Shaping a nanobody against a bacterial addiction module antitoxin

The target is a bacterial addiction module antitoxin, with this sequence: MTNQRIIQVLASATFKRNLRTLAKKYRSIRDDIQPMIEQLEQGELPGDQIPSIGYTVFKLRVRNSDIQKGKSGGYRLIYYVKTATAIILLTIYTKSEQVDMAVKDIQSIITDYEQQ

The starting binder is a nanobody: QVQLQESGGGLVQAGGSLRLSCAASGGVDQVLGMAWFRQAPGKAREFAAGIILIGDRTDYEDSVKGRFTISRDNAKNTMYLQMNSLKPEDTAVYYCAASLGAGKRIARDEENYAYWGKGTQVTVSS

Predicted complex (target, then binder):
């Protein structure tokens, strides 16, 4: 007998703040990320795993439908698999705002989330 | 501190079936992967079946694929191995194993699993 788990997709304070900021500039951001949120709710793990960080963390690219094709500015999204039923969206940013995210910065976001 | 307890082993005739159970306790919320390994007499312990607990993705060693089915019951923190069409070469001690991390693929190497049960004997007679 198999019970299907419900997977909650939650967000860090950093993710929520960055999403609000990006939404002022990119009106379609919530529509652009929704398919990925649905994949996570189904237990799919899109993107590339970040190794040797001490947590199960993935980074993925999401198309930014508000920019011209071929222009820089697609979204980068980092998420954390906290439990078999909980995924935490850690941060979202564009390449034009931030080239890369350091491992220590990701670890800090996780630590801050766990202390709430 | 994750603790694993296997049960359901025993003696069965070739062609028969058994269902193994692995009850998990302790810090089970952080377990993201589980697997069954088996060790036949005089042989190395080998991967038989595995599951990633988010999304219930499974993988099987070729020799058991189609005959063994791994599953779990979230309400009971229990993983199962349904073994059908058993053969004498399936005779082994079966171990439940658990990991706190997970990748996209089920890990087949013992080094990926930090927690182990004590094993349960399965004997398949001809």
């Amino acid at each position: 007998m198999t019970n299907q788990r419900i997977i909650q997709v939650l967000a860090s304070a950093t993710f929520k703040r960055n999403l609000r900021t990006l939404a002022k500039k990119y009106r379609s951001i919530r529509d652009d990320i929704q398919p990925m949120i649905e994949q996570l709710e189904q237990g799919e793990l899109p993107g590339d795993q970040i190794p040797s960080i001490g947590y199960t963390v993935f980074k993925l690219r999401v198309r930014n439908s508000d920019i011209q094709k071929g222009k820089s500015g697609g979204y980068r999204l980092i998420y954390y698999v906290k439990t078999a039923t909980a995924i935490i969206l850690l941060t979202i940013y564009t390449k034009s705002e931030q080239v890369d995210m350091a491992v220590k910065d990701i670890q800090s976001i996780i630590t801050d989330y766990e202390q709430q | 501190q994750v603790q694993l307890q296997e049960s359901g082993g025993g003696l069965v005739q070739a062609g028969g079936s058994l269902r193994l159970s692995c009850a998990a306790s302790g810090g089970v919320d952080q377990v993201l992967g589980m697997a069954w390994f088996r060790q036949a007499p005089g042989k190395a312990r080998e991967f038989a079946a595995g599951i990633i607990l988010i999304g219930d993705r499974t993988d099987y060693e070729d020799s058991v694929k189609g005959r063994f089915t791994i599953s779990r019951d979230n309400a009971k923190n229990t993983m199962y191995l349904q073994m059908n069409s058993l053969k004498p070469e399936d005779t082994a001690v079966y171990y439940c194993a658990a990991s706190l991390g997970a990748g996209k693929r089920i890990a087949r190497d013992e080094e990926n699993y930090a927690y182990w049960g004590k094993g349960t004997q399965v004997t398949v007679s001809s």

Numbering runs sequentially along each chain and follows no antibody scheme. All structures and binding effects here are computed estimates that only experiments could confirm.

At the start, the binder's Leu32 (CDR1) rests on target Thr56, Val81 and Thr83. In CDR2, Ile54 lies against target Ile7, Ala84 and Ile87, and Arg57 hydrogen-bonds to the Gly43 backbone. In CDR3, the Ala102 backbone bonds to target Gln49, while Lys104 bonds to the Gly47 backbone and leans on Phe58. Framework Asn74 bonds to target Arg5, which also lies near the binder's like-charged Arg72.

Each design below substitutes binder residues in the incumbent, the best design so far. The residues they contact belong to the target.

Does Leu53Glu hurt or help binding?

Result: It is predicted to hurt badly, leaving no reliable pose. Leu53 in CDR2 only grazes Arg5 and Ala84, so lost contacts hardly explain the drop.

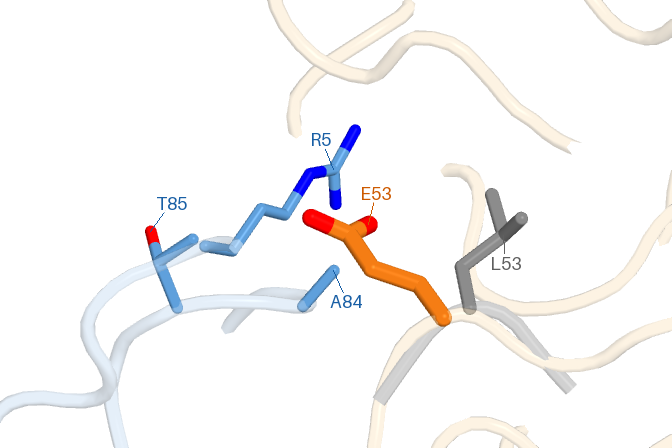
Leu53Glu overlaid on the earlier pose near Arg5, Ala84 and Thr85, with the old side chain gray, the new one orange and target residues blue. The close-ups each come from a single predicted structure, whose polar contacts are dashed; some don't hold up in repeat predictions, and the text doesn't count them.

What is the call on Lys104Ser with Ala114Gly: keep, cut or indifferent?

Result: Cut; predicted binding worsens sharply, and the pose becomes uncertain. Within CDR3, Ala114 has no steady contact, whereas Lys104 reaches Gly47 and Phe58. Serine is probably too short to replace it, though the substitutions are not separated.

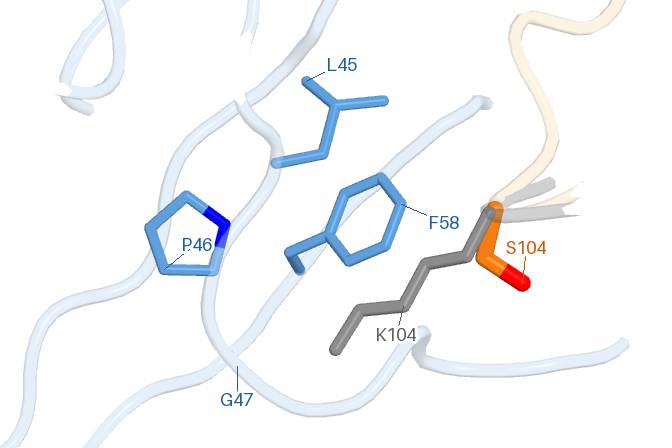
Lys104Ser overlaid on the earlier pose near Leu45, Pro46, Gly47 and Phe58.

Does Gln30Arg weaken or strengthen the association?

Result: It strengthens the modelled association and becomes the incumbent. Gln30 in CDR1 has no steady partner, but arginine forms a salt bridge with Glu114 and lies along Lys82. These gains apparently outweigh the lysine's like charge.

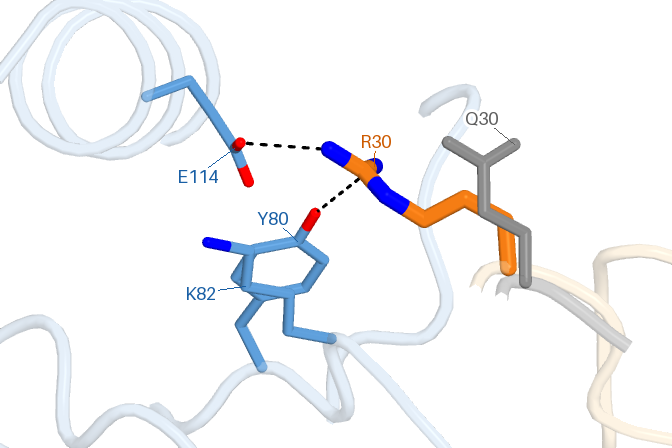
Gln30Arg with Tyr80, Lys82 and Glu114.

If built, would Asp29Glu with Ile52Arg beat the incumbent?

Result: Most likely, yes; predicted binding improves and both are carried forward. Position 29 in CDR1 still just brushes Thr83. In CDR2, Ile52 has no steady contact, while arginine packs on Leu45 and bonds to the Gly43 backbone, a bond Arg57 gives up. Its long stem and hydrogen-donating tip seem suited to this loop, though the gain belongs to the pair.

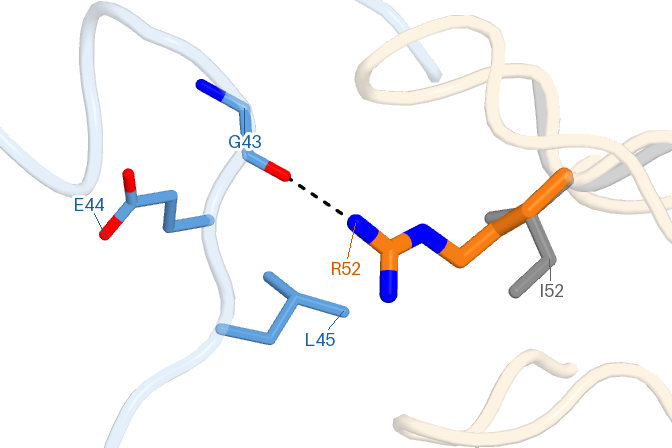
Ile52Arg with Gly43, Glu44 and Leu45.

Do Gly101Lys and Ile106Val together hurt or help?

Result: They help predicted binding and join the incumbent. The contacts of these CDR3 positions do not show why: 101 still skims Thr56, and 106 still has no steady partner. Elsewhere, Arg30 regains its packing on Lys82, while Leu32 leaves Thr56, Leu53 loses a backbone bond to Arg5, and Lys104 leaves Pro46.

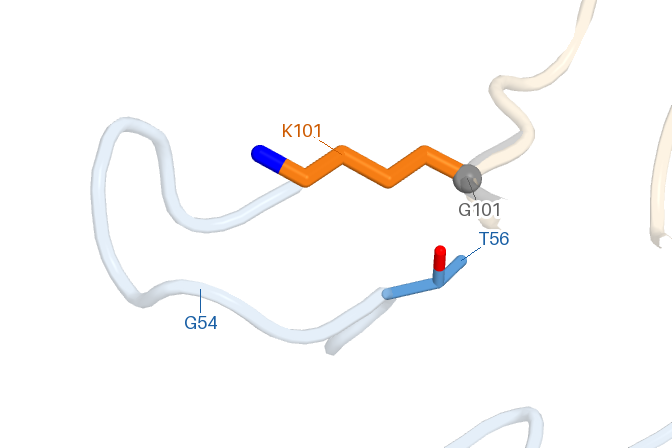
Gly101Lys with Gly54 and Thr56.

Keep, cut or indifferent on Arg52Tyr with Gly103Glu?

Result: Cut; computed binding falls steeply. Tyrosine loses the Gly43 bond and only grazes Leu45, and Glu103 in CDR3 makes just glancing contact. Arg30 also loses Lys82 and Glu114, so the damage may extend across the interface.

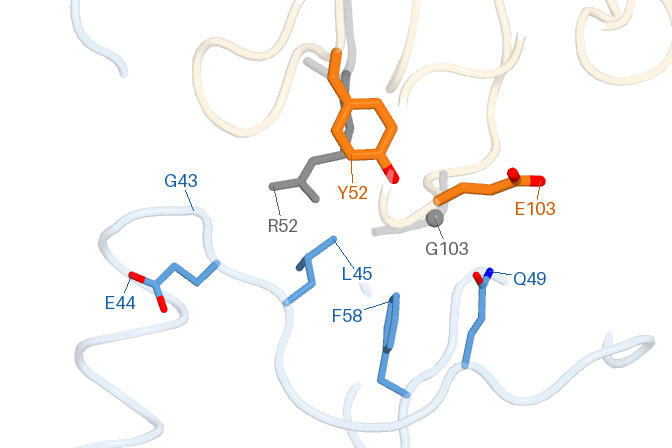
Arg52Tyr and Gly103Glu with Gly43, Glu44, Leu45, Gln49 and Phe58.

Does Arg52Asn with Ile54Val weaken or strengthen the association?

Result: It greatly weakens the predicted association. The short asparagine holds no steady contact. Val54 leaves isoleucine's nonpolar patch of Ile7, Val81, Ala84 and Ile87 for Gly43 and Leu45, suggesting that CDR2 has shifted.

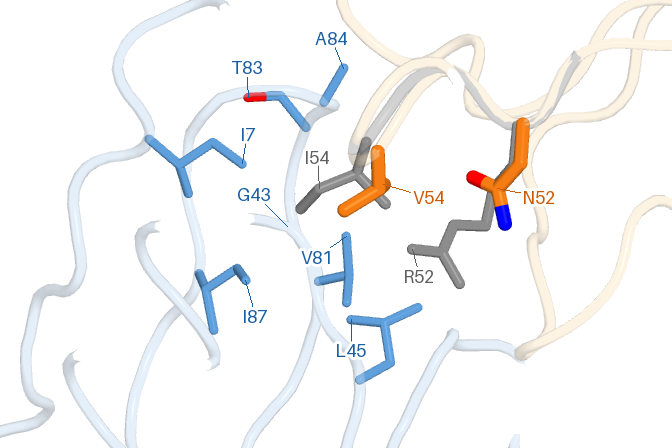
Ile54Val and Arg52Asn with Ile7, Gly43, Leu45, Val81, Ala84 and Ile87.

Would Arg52Lys with Ala102Gly outdo the incumbent?

Result: Probably not; it is predicted to fall far short. Gly102 retains alanine's backbone bonds to Gln49 and Thr56, but Lys52 only brushes Gly43 and Leu45. Positive charge alone may not replace arginine's broad bonding tip, although glycine's flexibility could also cost something.

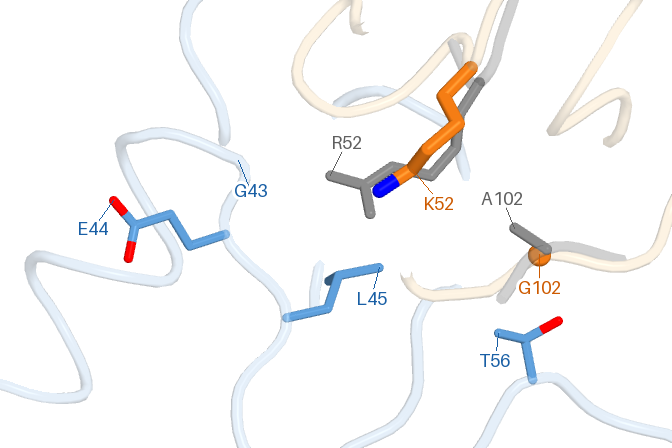
Ala102Gly and Arg52Lys with Gly43, Glu44, Leu45 and Thr56.

Is Leu32Val with Arg57Trp a help or a hindrance?

Result: A severe hindrance to modelled binding. Tryptophan bonds to the Gly43 backbone and packs on Gly43 and Glu44, which Arg57 now merely grazes. However, the shorter Val32 keeps only Thr83, and both it and Ile54 lose Val81. That lost nonpolar packing may outweigh the gain.

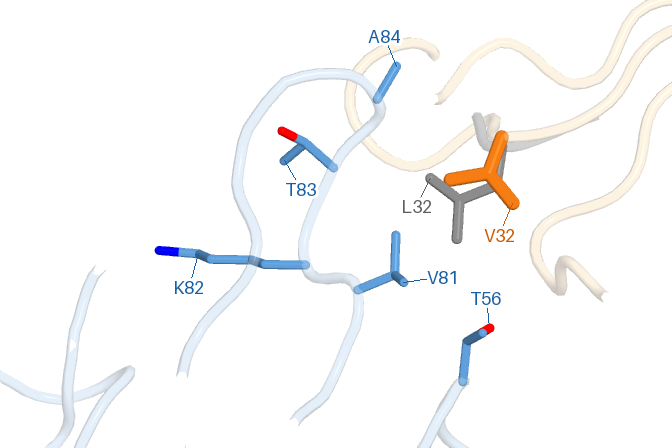
Leu32Val with Thr56, Val81, Lys82, Thr83 and Ala84.

What is the call on Leu32Phe?

Result: Cut; predicted binding is much worse. The ring keeps Val81 and Thr83 and adds Lys82, but Arg30 loses both Lys82 and its salt bridge to Glu114. The extra bulk plausibly displaces this neighbor.

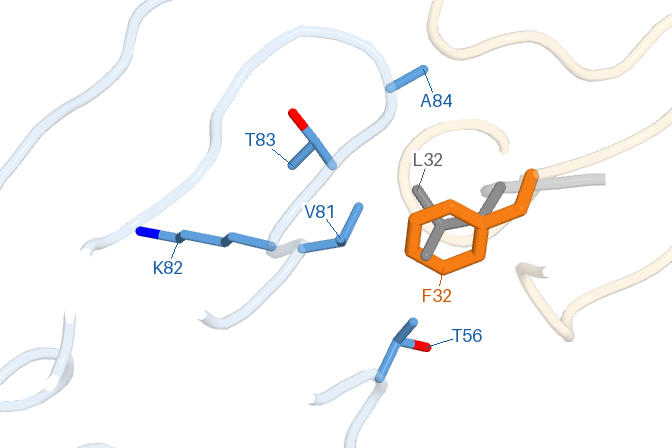
Leu32Phe with Thr56, Val81, Lys82, Thr83 and Ala84.

Does Leu32Gly with Gly103Asn loosen or tighten the association?

Result: It loosens the computed association drastically, and no dependable pose emerges. Glycine removes the side chain that covers Val81 and Thr83, a likely cause, though Asn103 may contribute.

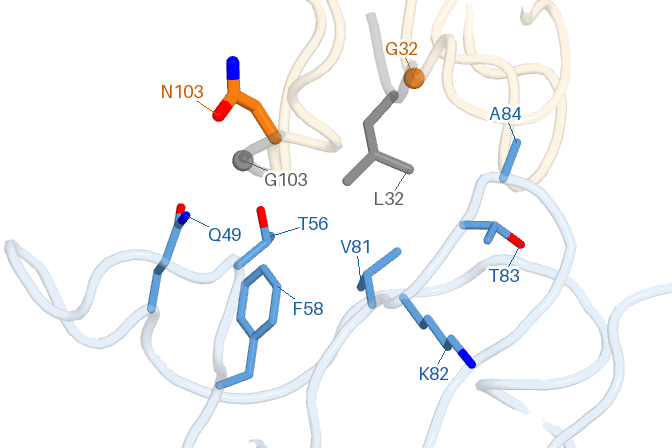
Leu32Gly and Gly103Asn with Gln49, Thr56, Phe58, Val81 and Thr83.

If built, would Gly103Leu beat the incumbent?

Result: Probably not; they are predicted to be about even, so the incumbent stays. Like glycine, leucine skims Leu45 and Gln49, and the faint Phe58 contact disappears. The added nonpolar surface seems to find nothing to fill.

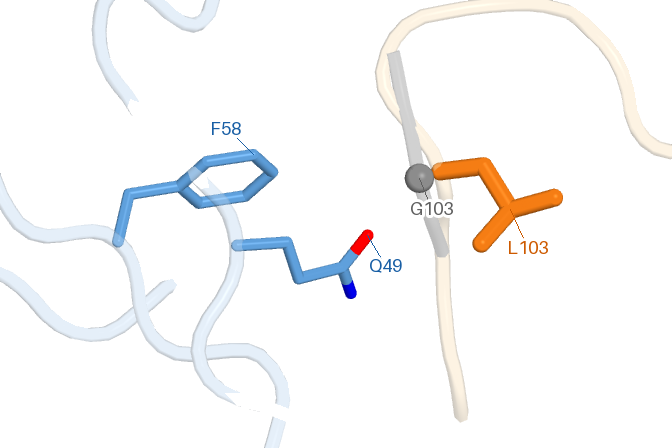
Gly103Leu with Gln49 and Phe58.

Does Gly103Gln hurt or help?

Result: Neither; modelled binding hardly moves, and glycine stays. The polar glutamine makes the same light contacts as leucine. This tolerance suggests that the earlier losses involving position 103 owe more to the accompanying substitutions, though its glutamate and asparagine are never tested alone.

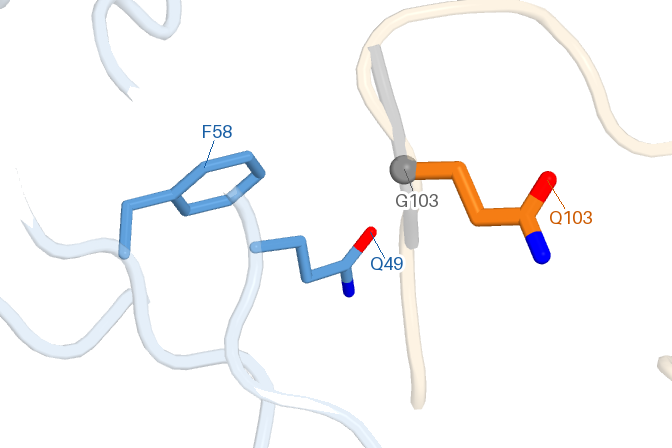
Gly103Gln with Gln49 and Phe58.

Keep, cut or indifferent on Leu32Asp with Leu53Val?

Result: Cut; predicted binding drops heavily, with no trustworthy pose. Aspartate would put a charge against nonpolar Val81, while valine shortens the side chain near Arg5 and Ala84. Either could be responsible.

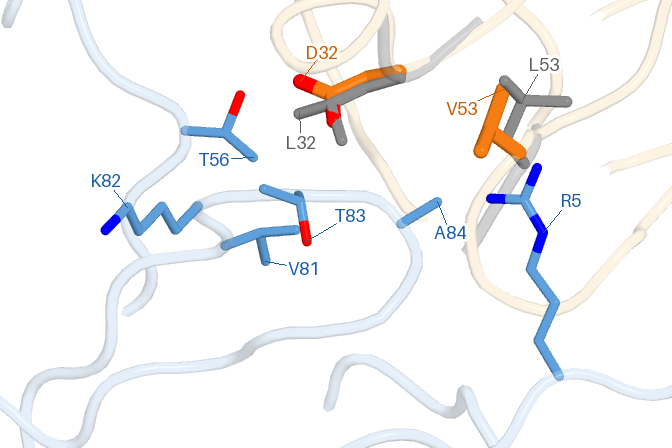
Leu32Asp and Leu53Val overlaid on the earlier pose near Arg5, Val81, Thr83 and Ala84.

Does Asp56Leu weaken or strengthen the association?

Result: It does neither in the prediction and is not adopted. Asp56 in CDR2 just grazes Asn3, whereas leucine settles against Thr2, Asn3 and Gln4. Asn74 meanwhile loses its hydrogen bond to Arg5, perhaps cancelling the gain.

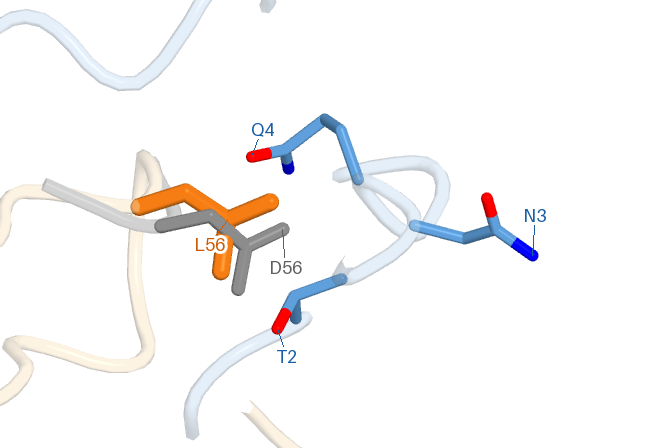
Asp56Leu with Thr2, Asn3 and Gln4.

Would Glu29Asn with Leu53Ile outdo the incumbent?

Result: Probably not; its expected binding is far weaker. Asn29 leaves the vicinity of Thr83, bonds with Gln49, Gly54 and Thr56, and rests on Tyr55. Ile53 brushes only Ala84, and Arg30 comes off Lys82. The new bonds probably reflect a shifted, less favorable pose.

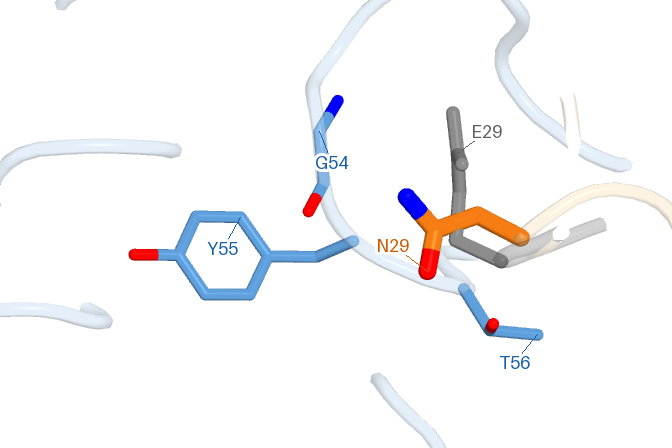
Glu29Asn with Gly54, Tyr55 and Thr56, the old binder overlaid on the new pose.

Do Arg57Tyr and Ala102Leu together hurt or help?

Result: They hurt predicted binding greatly. Tyrosine, like arginine, only skims Gly43 and Glu44. Leu102 keeps the backbone bond to Gln49 but loses the one to Thr56, while Arg30 slips off Lys82 and Ile54 off Val81. Leucine may be too bulky for the backbone to approach closely.

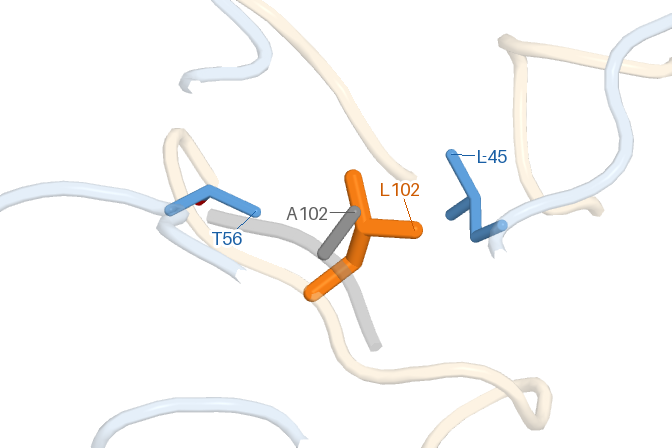
Ala102Leu with Leu45 and Thr56.

The best design overall carries Asp29Glu, Gln30Arg, Ile52Arg, Gly101Lys and Ile106Val. It has a confidently modelled interface and is predicted to bind far better than the start: QVQLQESGGGLVQAGGSLRLSCAASGGVERVLGMAWFRQAPGKAREFAAGIRLIGDRTDYEDSVKGRFTISRDNAKNTMYLQMNSLKPEDTAVYYCAASLKAGKRVARDEENYAYWGKGTQVTVSS

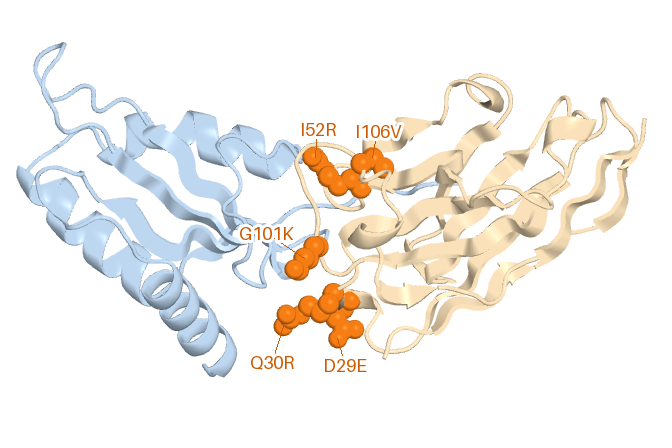
The final complex, with the target pale blue, the binder pale orange and side chains that differ from the start as orange spheres.

What does this target want from a binder?

The predictions favor arginine at binder position 30, reaching target Glu114, Tyr80 and Lys82, and arginine at 52, engaging the Gly43 backbone and Leu45. Between these polar sites they favor well-fitted aliphatic side chains: Leu32 on target Val81 and Thr83, and Ile54 on Ile7, Val81, Ala84 and Ile87. The binder's Ala102 supplies backbone bonds to Gln49 and Thr56, Lys104 spans Gly47 and Phe58, and Asn74 holds Arg5. Much of this evidence comes from paired substitutions, so individual roles remain inferences.

The predictions argue against resizing or charging the binder's Leu32, and against replacing Arg52 or the lightly contacting Leu53. Position 103 tolerates leucine or glutamine, and 56 tolerates leucine, without benefit. New contacts bring no predicted gain in designs that give up the hold on target Val81 or Glu114.